Interviewer: An arginine juts from a helix at this site, with an aspartate close by and a stretch of nonpolar side chains beyond it. The target is CmtR, a helix-turn-helix transcriptional regulator, and its partner is a 70-residue minibinder.

The target sequence is: MARLGKALADPTRCRILIALLEGPEYPARLAERLDLTRSNVSNHLACLRGCGLVVGVGEGRQTRYEIADRRLARAIDDLLGVVLAVDSGAPCLDDEPGGAC

The starting binder is: SHESERIKMLYSRTFNNLSEFWEEKGPDALSAKMKQSLVEILEGILAKTPDSEKEIKRLIRDIIALIKAN

Predicted complex (target, then binder):
């Protein structure tokens, strides 16, 4: 099960990706919204950016993150919905955290 | 059933969104590793899908073919 499966199997990355599907957001706000540490969010955003799923847009001292392409992100979100429906006991989890994208 | 129709809708929407993505961005806009990952996920689901779900299996195969063509 390849890199995309690993990246999407991490529940924190899935939550971040879903939040960005709703609109662009700052790392500090993602951390607050998702009850995560800022460093945790930053590490996941770096992985998502490295995989080409998100981009960072500089706004002064802050970086705003957003989905790189809405159609790609929607397609991936729909596939996650199918994966969860087929395997009701296997959420977006992979026990290999911090794996390369 | 409603569950079966929802799953068919998700696959159809996946196909359409990916098709439009590649139509705009061109072939090879998605990395080879991402394409391989998507194919592996879909092939795994296809193997678990009962033969009685013929339309679902066809939809999955259509997406796999789309990925391999781009």

How are the variants judged?

Designer: Each is compared with the current lead, the best design up to that point. All structures and outcomes here are computed, so a ranking reflects a predicted interface and no laboratory measurement.

Interviewer: The first trial is E24→D. On binder helix 1, E24 forms a salt bridge with that arginine, target R71, but also lies near the negative target D69. What happens?

Designer: It ranks better and becomes the current lead. D24 keeps both the packing and the salt bridge with target R71, so a shorter side chain may suit this spot. The close approach to target D69 disappears here but returns in later models, making relief of repulsion an uncertain explanation.

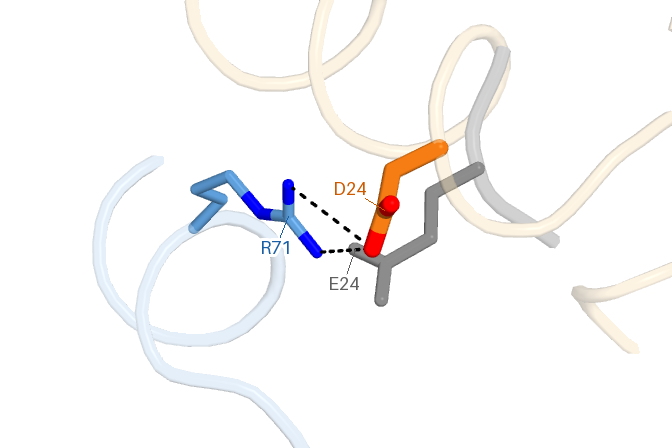
E24→D beside target R71, with the old side chain gray, the new one orange and target residues blue. Only one of the repeated predictions is pictured each time, with dashes for its possible hydrogen bonds; only those that persist from model to model count as bonds in the text.

Interviewer: What about L30→F, in the loop between the binder's first two helices, where leucine rests on target L72?

Designer: That ranks worse, and leucine stays. The binder can no longer be placed with confidence, so I can only suggest that the rigid ring is too bulky there.

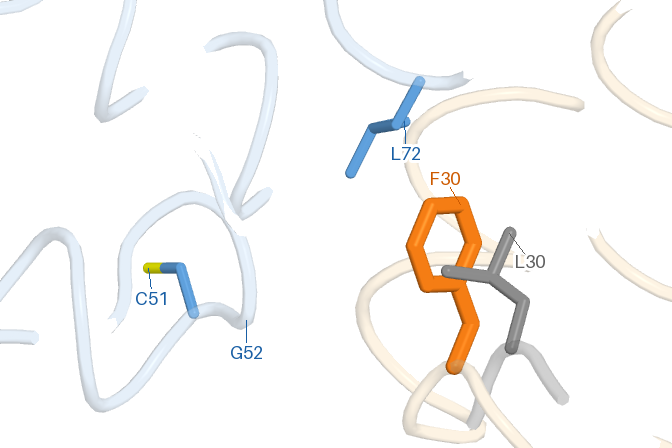
L30→F with target C51, G52 and L72.

Interviewer: How does Y11→M + T14→I fare? Both sit on helix 1, where Y11 touches target V82 and T14 touches target A75.

Designer: The pair ranks better, and both mutations are carried forward. M11 still meets target V82, while I14 spans target A75, D78 and L79. Helix 2 also gains contacts, from I45 to target V82 and V83 and from K48 to target V86. Replacing threonine's hydroxyl with hydrocarbon plausibly suits this largely nonpolar patch, though the credit can't be divided between the mutations.

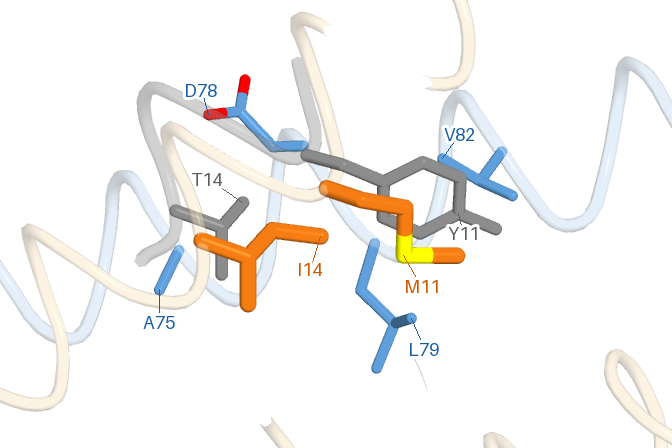
Y11→M + T14→I with target A75, D78, L79 and V82.

Interviewer: Then comes I14→V + L18→R, changing that isoleucine and the leucine one turn along, which also lies against target A75.

Designer: This variant ranks far worse and is dropped. It has no reliable predicted arrangement on the target. I suspect the arginine, since burying a charge against alanine is costly, but this trial alone can't separate the two.

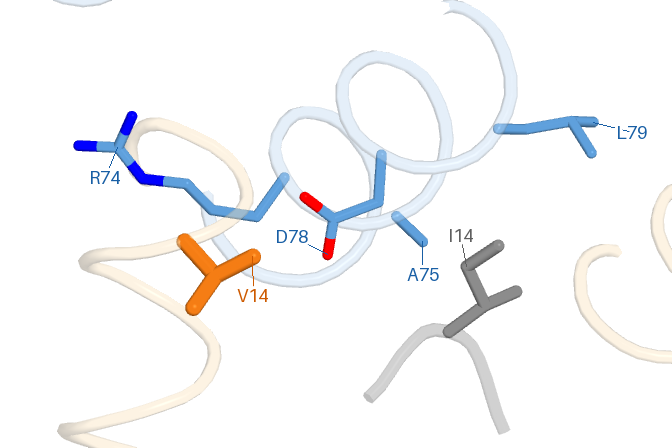
I14→V, overlaid on the earlier design's pose, with target R74, A75, D78 and L79.

Interviewer: Binder L10, on helix 1, contacts target D78 and V82. What does L10→F do?

Designer: The ranking hardly moves, so leucine remains. Phenylalanine keeps target V82 and loses D78, and its extra size seems to buy nothing.

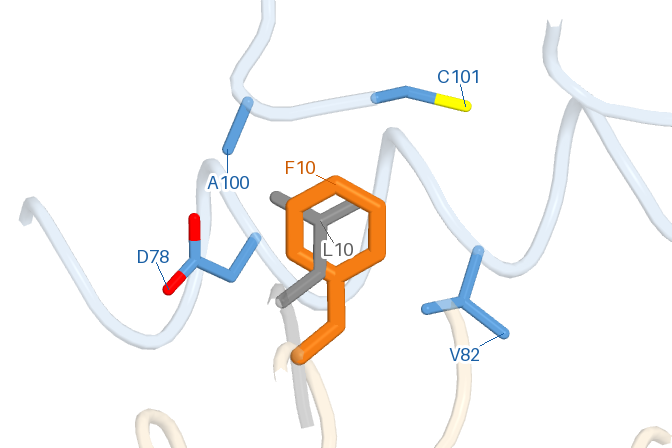
L10→F with target D78, V82, A100 and C101.

Interviewer: Back in the loop, what if L30→A trims the side chain that touches target L72?

Designer: It ranks about the same and isn't kept. Alanine has no consistent contact with the target, but binder M34 now reaches target L72 and may compensate. Position 30 appears to accept a small side chain more readily than a ring.

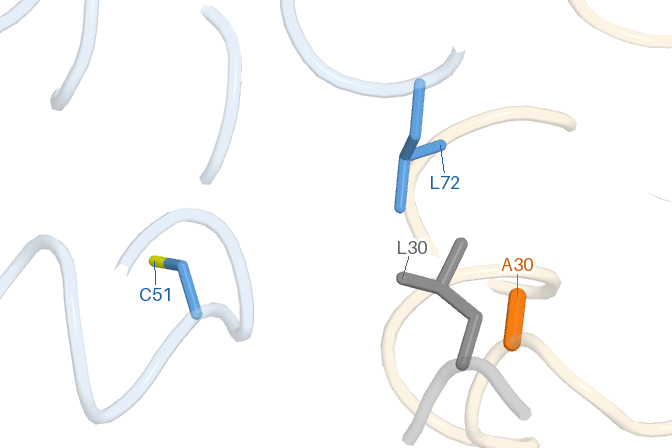
L30→A with target C51 and L72.

Interviewer: And L18→M, at the helix 1 contact with target A75?

Designer: It comes out level, leaving the current lead as it is. Methionine covers the same alanine, so a flexible nonpolar side chain can apparently stand in for leucine in this design.

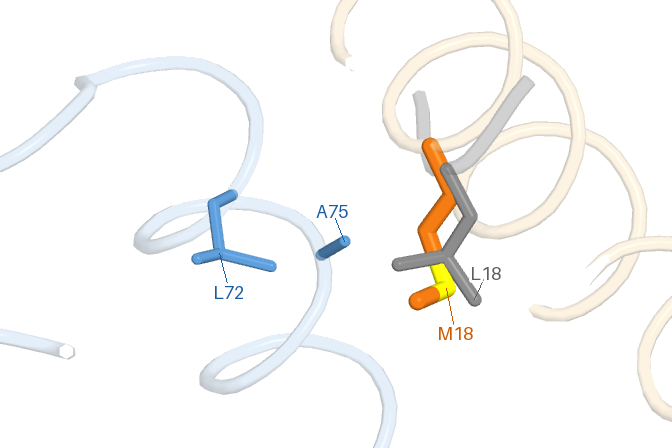
L18→M with target L72 and A75.

Interviewer: Take I14→V + D24→S. I14 lies across target A75, D78 and L79, and D24 pairs with target R71.

Designer: Together they rank about the same, and neither is adopted. Valine keeps isoleucine's partners, and serine hydrogen-bonds to target R71, so a short polar residue may serve without a salt bridge. Valine's being tolerated here also points to L18→R as the likelier cause of the earlier large drop.

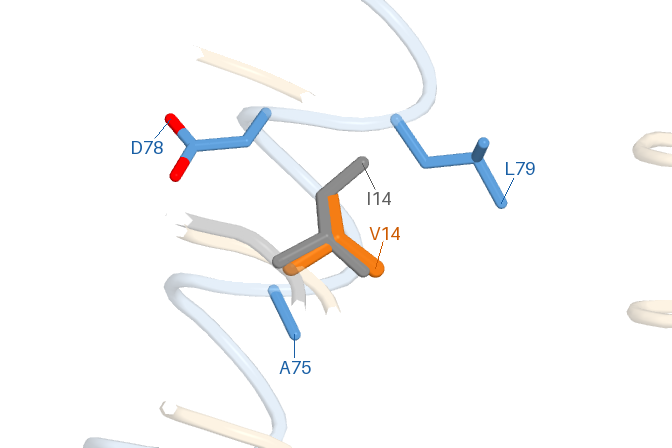
I14→V with target A75, D78 and L79.

Interviewer: What comes of E3→Y + E20→Y? On helix 1, E3 touches target L93, while E20 only grazes target R71.

Designer: There is no real change in rank, and both glutamates stay. Y3 reaches target A85 as well as L93, and Y20 remains only just in contact with target R71. Both positions probably lie too near the rim for a ring to add much.

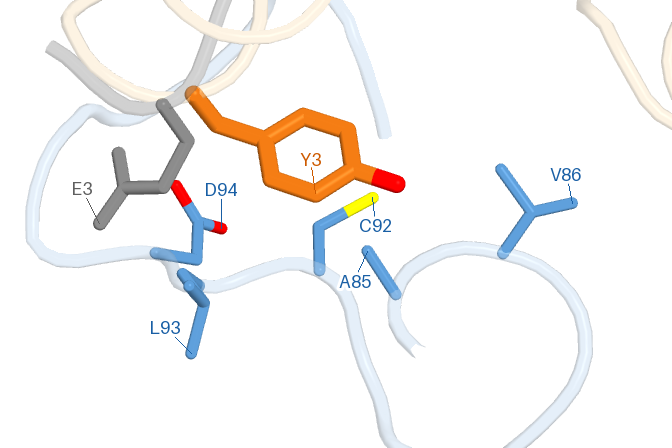
E3→Y with target A85, V86 and L93 among the surrounding residues.

Interviewer: How about I14→R alone, where isoleucine meets target A75, D78 and L79?

Designer: It ranks far worse, so I14 is retained. No dependable placement of the binder emerges. Arginine could in principle pair with target D78, but the alanine and leucine there offer a charge nothing, and the long side chain probably can't be accommodated.

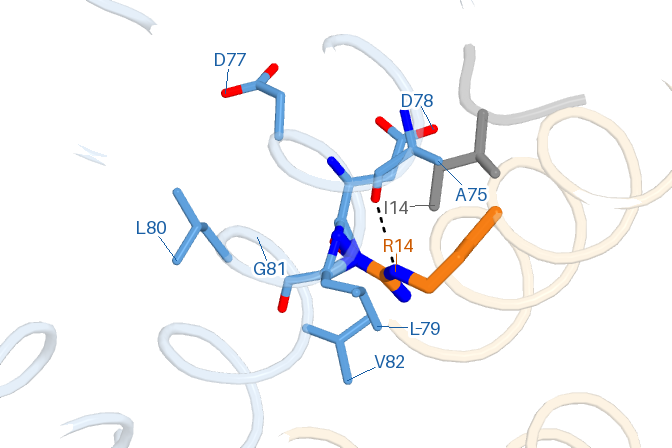
I14→R with nearby target residues, including A75, D78, L79 and V82.

Interviewer: Next is E3→R + I41→T. Binder E3 touches target L93, and I41, on helix 2, sits against target L4, G5 and L79.

Designer: The result is roughly a tie, and the current lead stands. The new arginine hydrogen-bonds to the backbone of target A85, while T41 keeps only target L79. A gain might be offsetting a loss, or neither change may matter much.

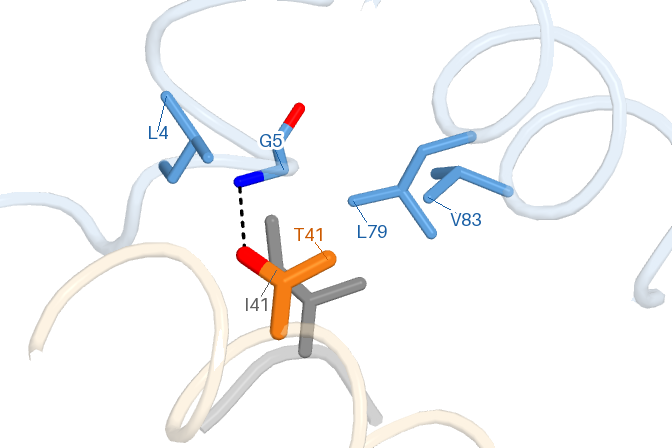
I41→T with target L4, G5, L79 and V83.

Interviewer: What of S1→E + D24→P? S1, at the binder's tip, just brushes target L93, and D24 has its salt bridge to target R71.

Designer: That combination ranks worse and is set aside. Neither new residue holds a steady contact, and the binder shifts, with I14 and L18 both leaving target A75. Proline lacks the backbone hydrogen a helix relies on and can't pair with arginine, so it is the likelier cause, though it isn't tried alone.

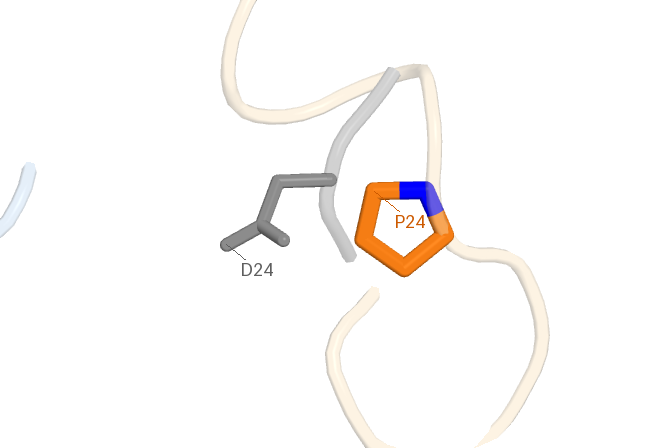
D24→P, with the old binder overlaid on the new pose and no target residue near enough to draw.

Interviewer: Now I14→L + E20→P, changing the contact with target A75, D78 and L79 and the glancing one with target R71.

Designer: It ranks on a par with the current lead, which is unchanged. L14 holds target A75 and L79, and P20 lies against target R71 with a backbone hydrogen bond. Position 14 seems to accept several aliphatic shapes. The contacts don't explain why the helix tolerates this proline.

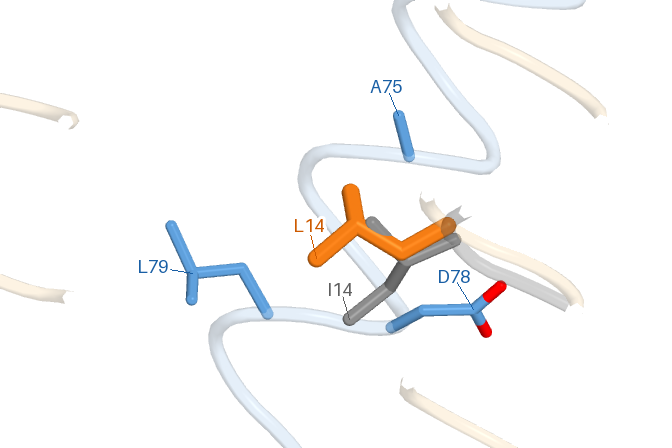
I14→L with target A75, D78 and L79.

Interviewer: On helix 2, M34 nestles against target L4, C51 and L53. Where does M34→F land?

Designer: It ranks better and joins the current lead. The ring touches target L8 and L53, and the binder settles into a different position. Binder S31 now makes a backbone-to-backbone hydrogen bond with target C51, and S37 meets target A7, although L42 loses target L79 and I45 loses target V83. The ring probably fills this nonpolar hollow better, and the repositioning may contribute too.

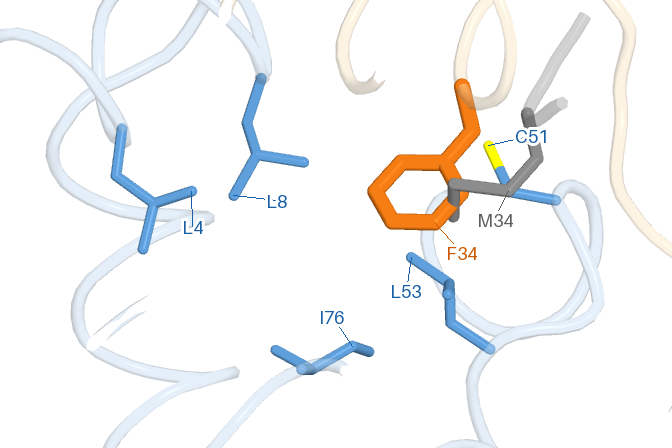
M34→F with target L4, L8, C51, L53 and I76.

Interviewer: Binder L10 now touches target D78, G81 and V82. What follows from L10→K?

Designer: The rank is essentially unchanged, and lysine isn't taken up. It lies along target D78 and V82 and adds a salt bridge to the aspartate. Such a pair may be worth little where water competes for both charges.

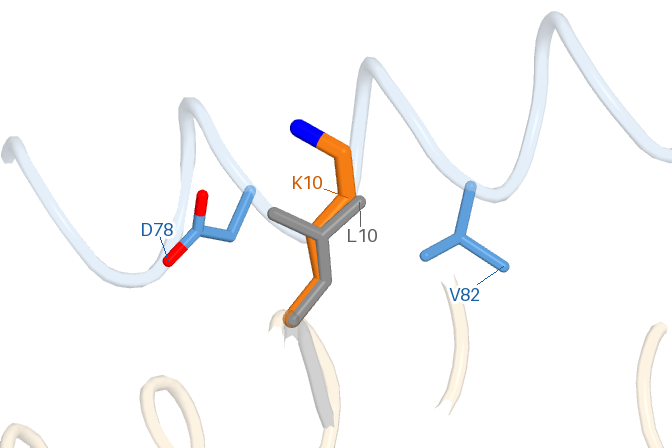
L10→K with target D78 and V82, the old binder overlaid on the new pose.

Interviewer: And the opposite charge, L10→D, in place of the same leucine?

Designer: That also ranks about the same, so L10 stays. Aspartate keeps target V82 while sitting near the like charge of target D78. With a ring and both charges all tolerated, this looks like a permissive edge position.

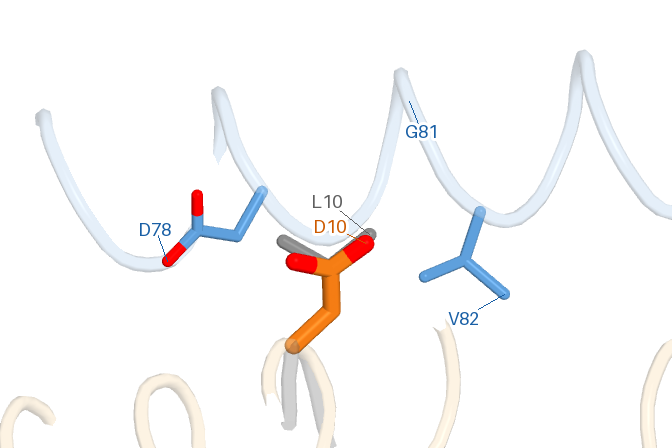
L10→D with target D78, G81 and V82.

Interviewer: L18→M comes up again, now with F34 in the binder. Leucine still touches target A75. How does it go?

Designer: This time it ranks worse, and leucine is kept. Methionine still meets target A75, but binder S31 loses its hydrogen bond and packing with target C51. Binder S37 trades target A7 for L4, and F34 gains target L4 and I76. The mutation may disturb the arrangement that came with F34, which would explain why it is neutral in one design and costly in another.

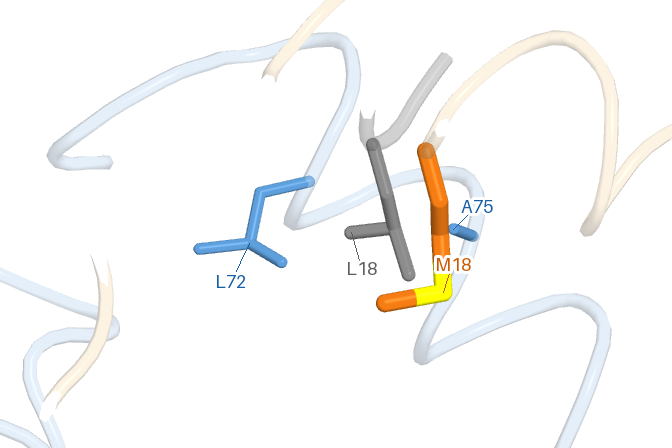
L18→M beside target L72 and A75.

Interviewer: In the binder's loop, A29 scarcely reaches target C51 and G52. What does A29→W bring?

Designer: It ranks better, giving a new current lead. Tryptophan lies over target G52 and hydrogen-bonds to its backbone, while binder K25 gains contact with target D69. Glycine leaves its backbone accessible, which likely suits a broad ring carrying a hydrogen-bond donor.

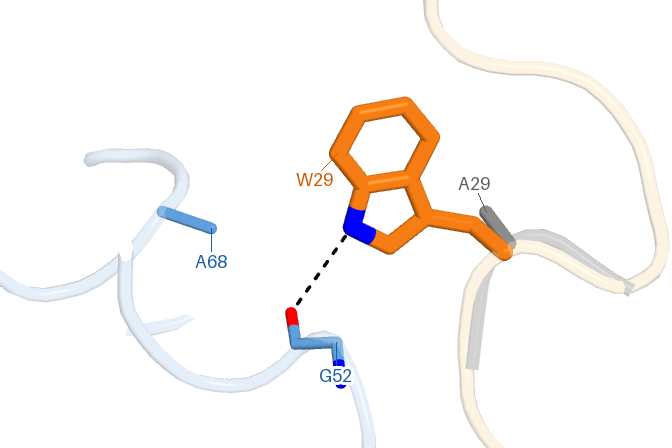
A29→W with target G52 and A68.

Interviewer: And I45→L, on helix 2, where isoleucine touches target V82?

Designer: Leucine ranks worse, so I45 remains. L45 reaches target V82, V83 and V86, and binder F34 picks up target I76. Those added contacts don't account for the drop; touching more of the target need not mean fitting it better.

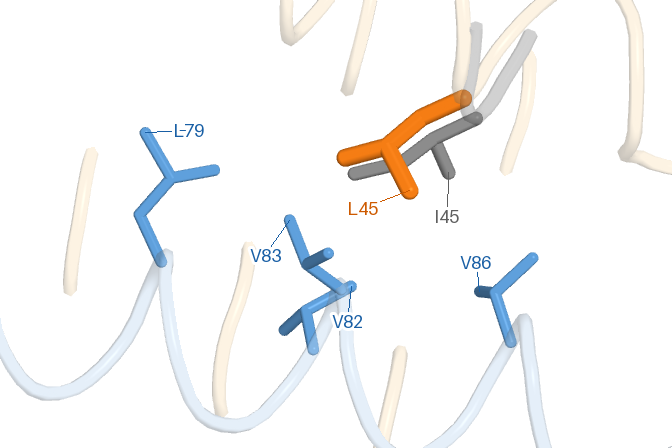
I45→L with target L79, V82, V83 and V86.

Interviewer: Which design comes out best overall?

Designer: The one carrying Y11→M + T14→I + D at position 24 from E24→D, together with A29→W + M34→F. It ranks far better than the start, and its interface is predicted with confidence.

Its sequence is: SHESERIKMLMSRIFNNLSEFWEDKGPDWLSAKFKQSLVEILEGILAKTPDSEKEIKRLIRDIIALIKAN

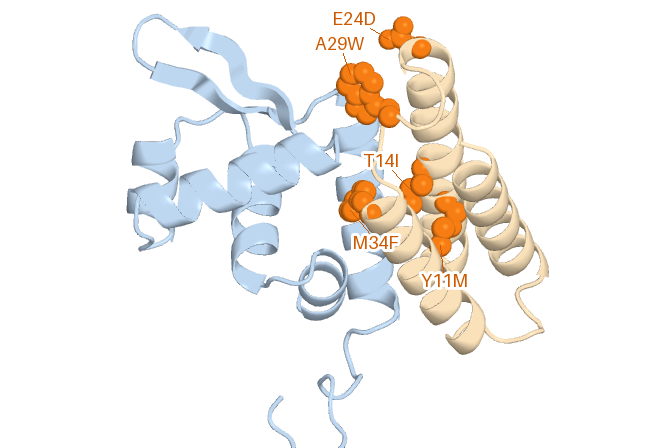
The whole final complex, with the target pale blue, the binder pale orange and side chains that differ from the start as orange spheres.

Interviewer: So what does this target want from a binder?

Designer: The predictions favor a nonpolar face against the target helix bearing A75, L79 and V82. That means an aliphatic residue at binder position 14, with isoleucine, valine and leucine all appearing acceptable, plus leucine at 18 and isoleucine at 45. Methionine at 11 fits this face, though its own contribution is unresolved.

They also favor phenylalanine at binder position 34, against target L8 and L53, and tryptophan at 29, over the backbone of target G52. Opposite target R71, position 24 does best with a short polar side chain such as aspartate. Positions 3, 10 and 20 seem to leave room for choice.

The things to avoid in the binder are arginine at 14 and probably at 18, phenylalanine at 30, and probably proline at 24. Even mild swaps, methionine at 18 or leucine at 45, can lower the predicted ranking once F34 is in place.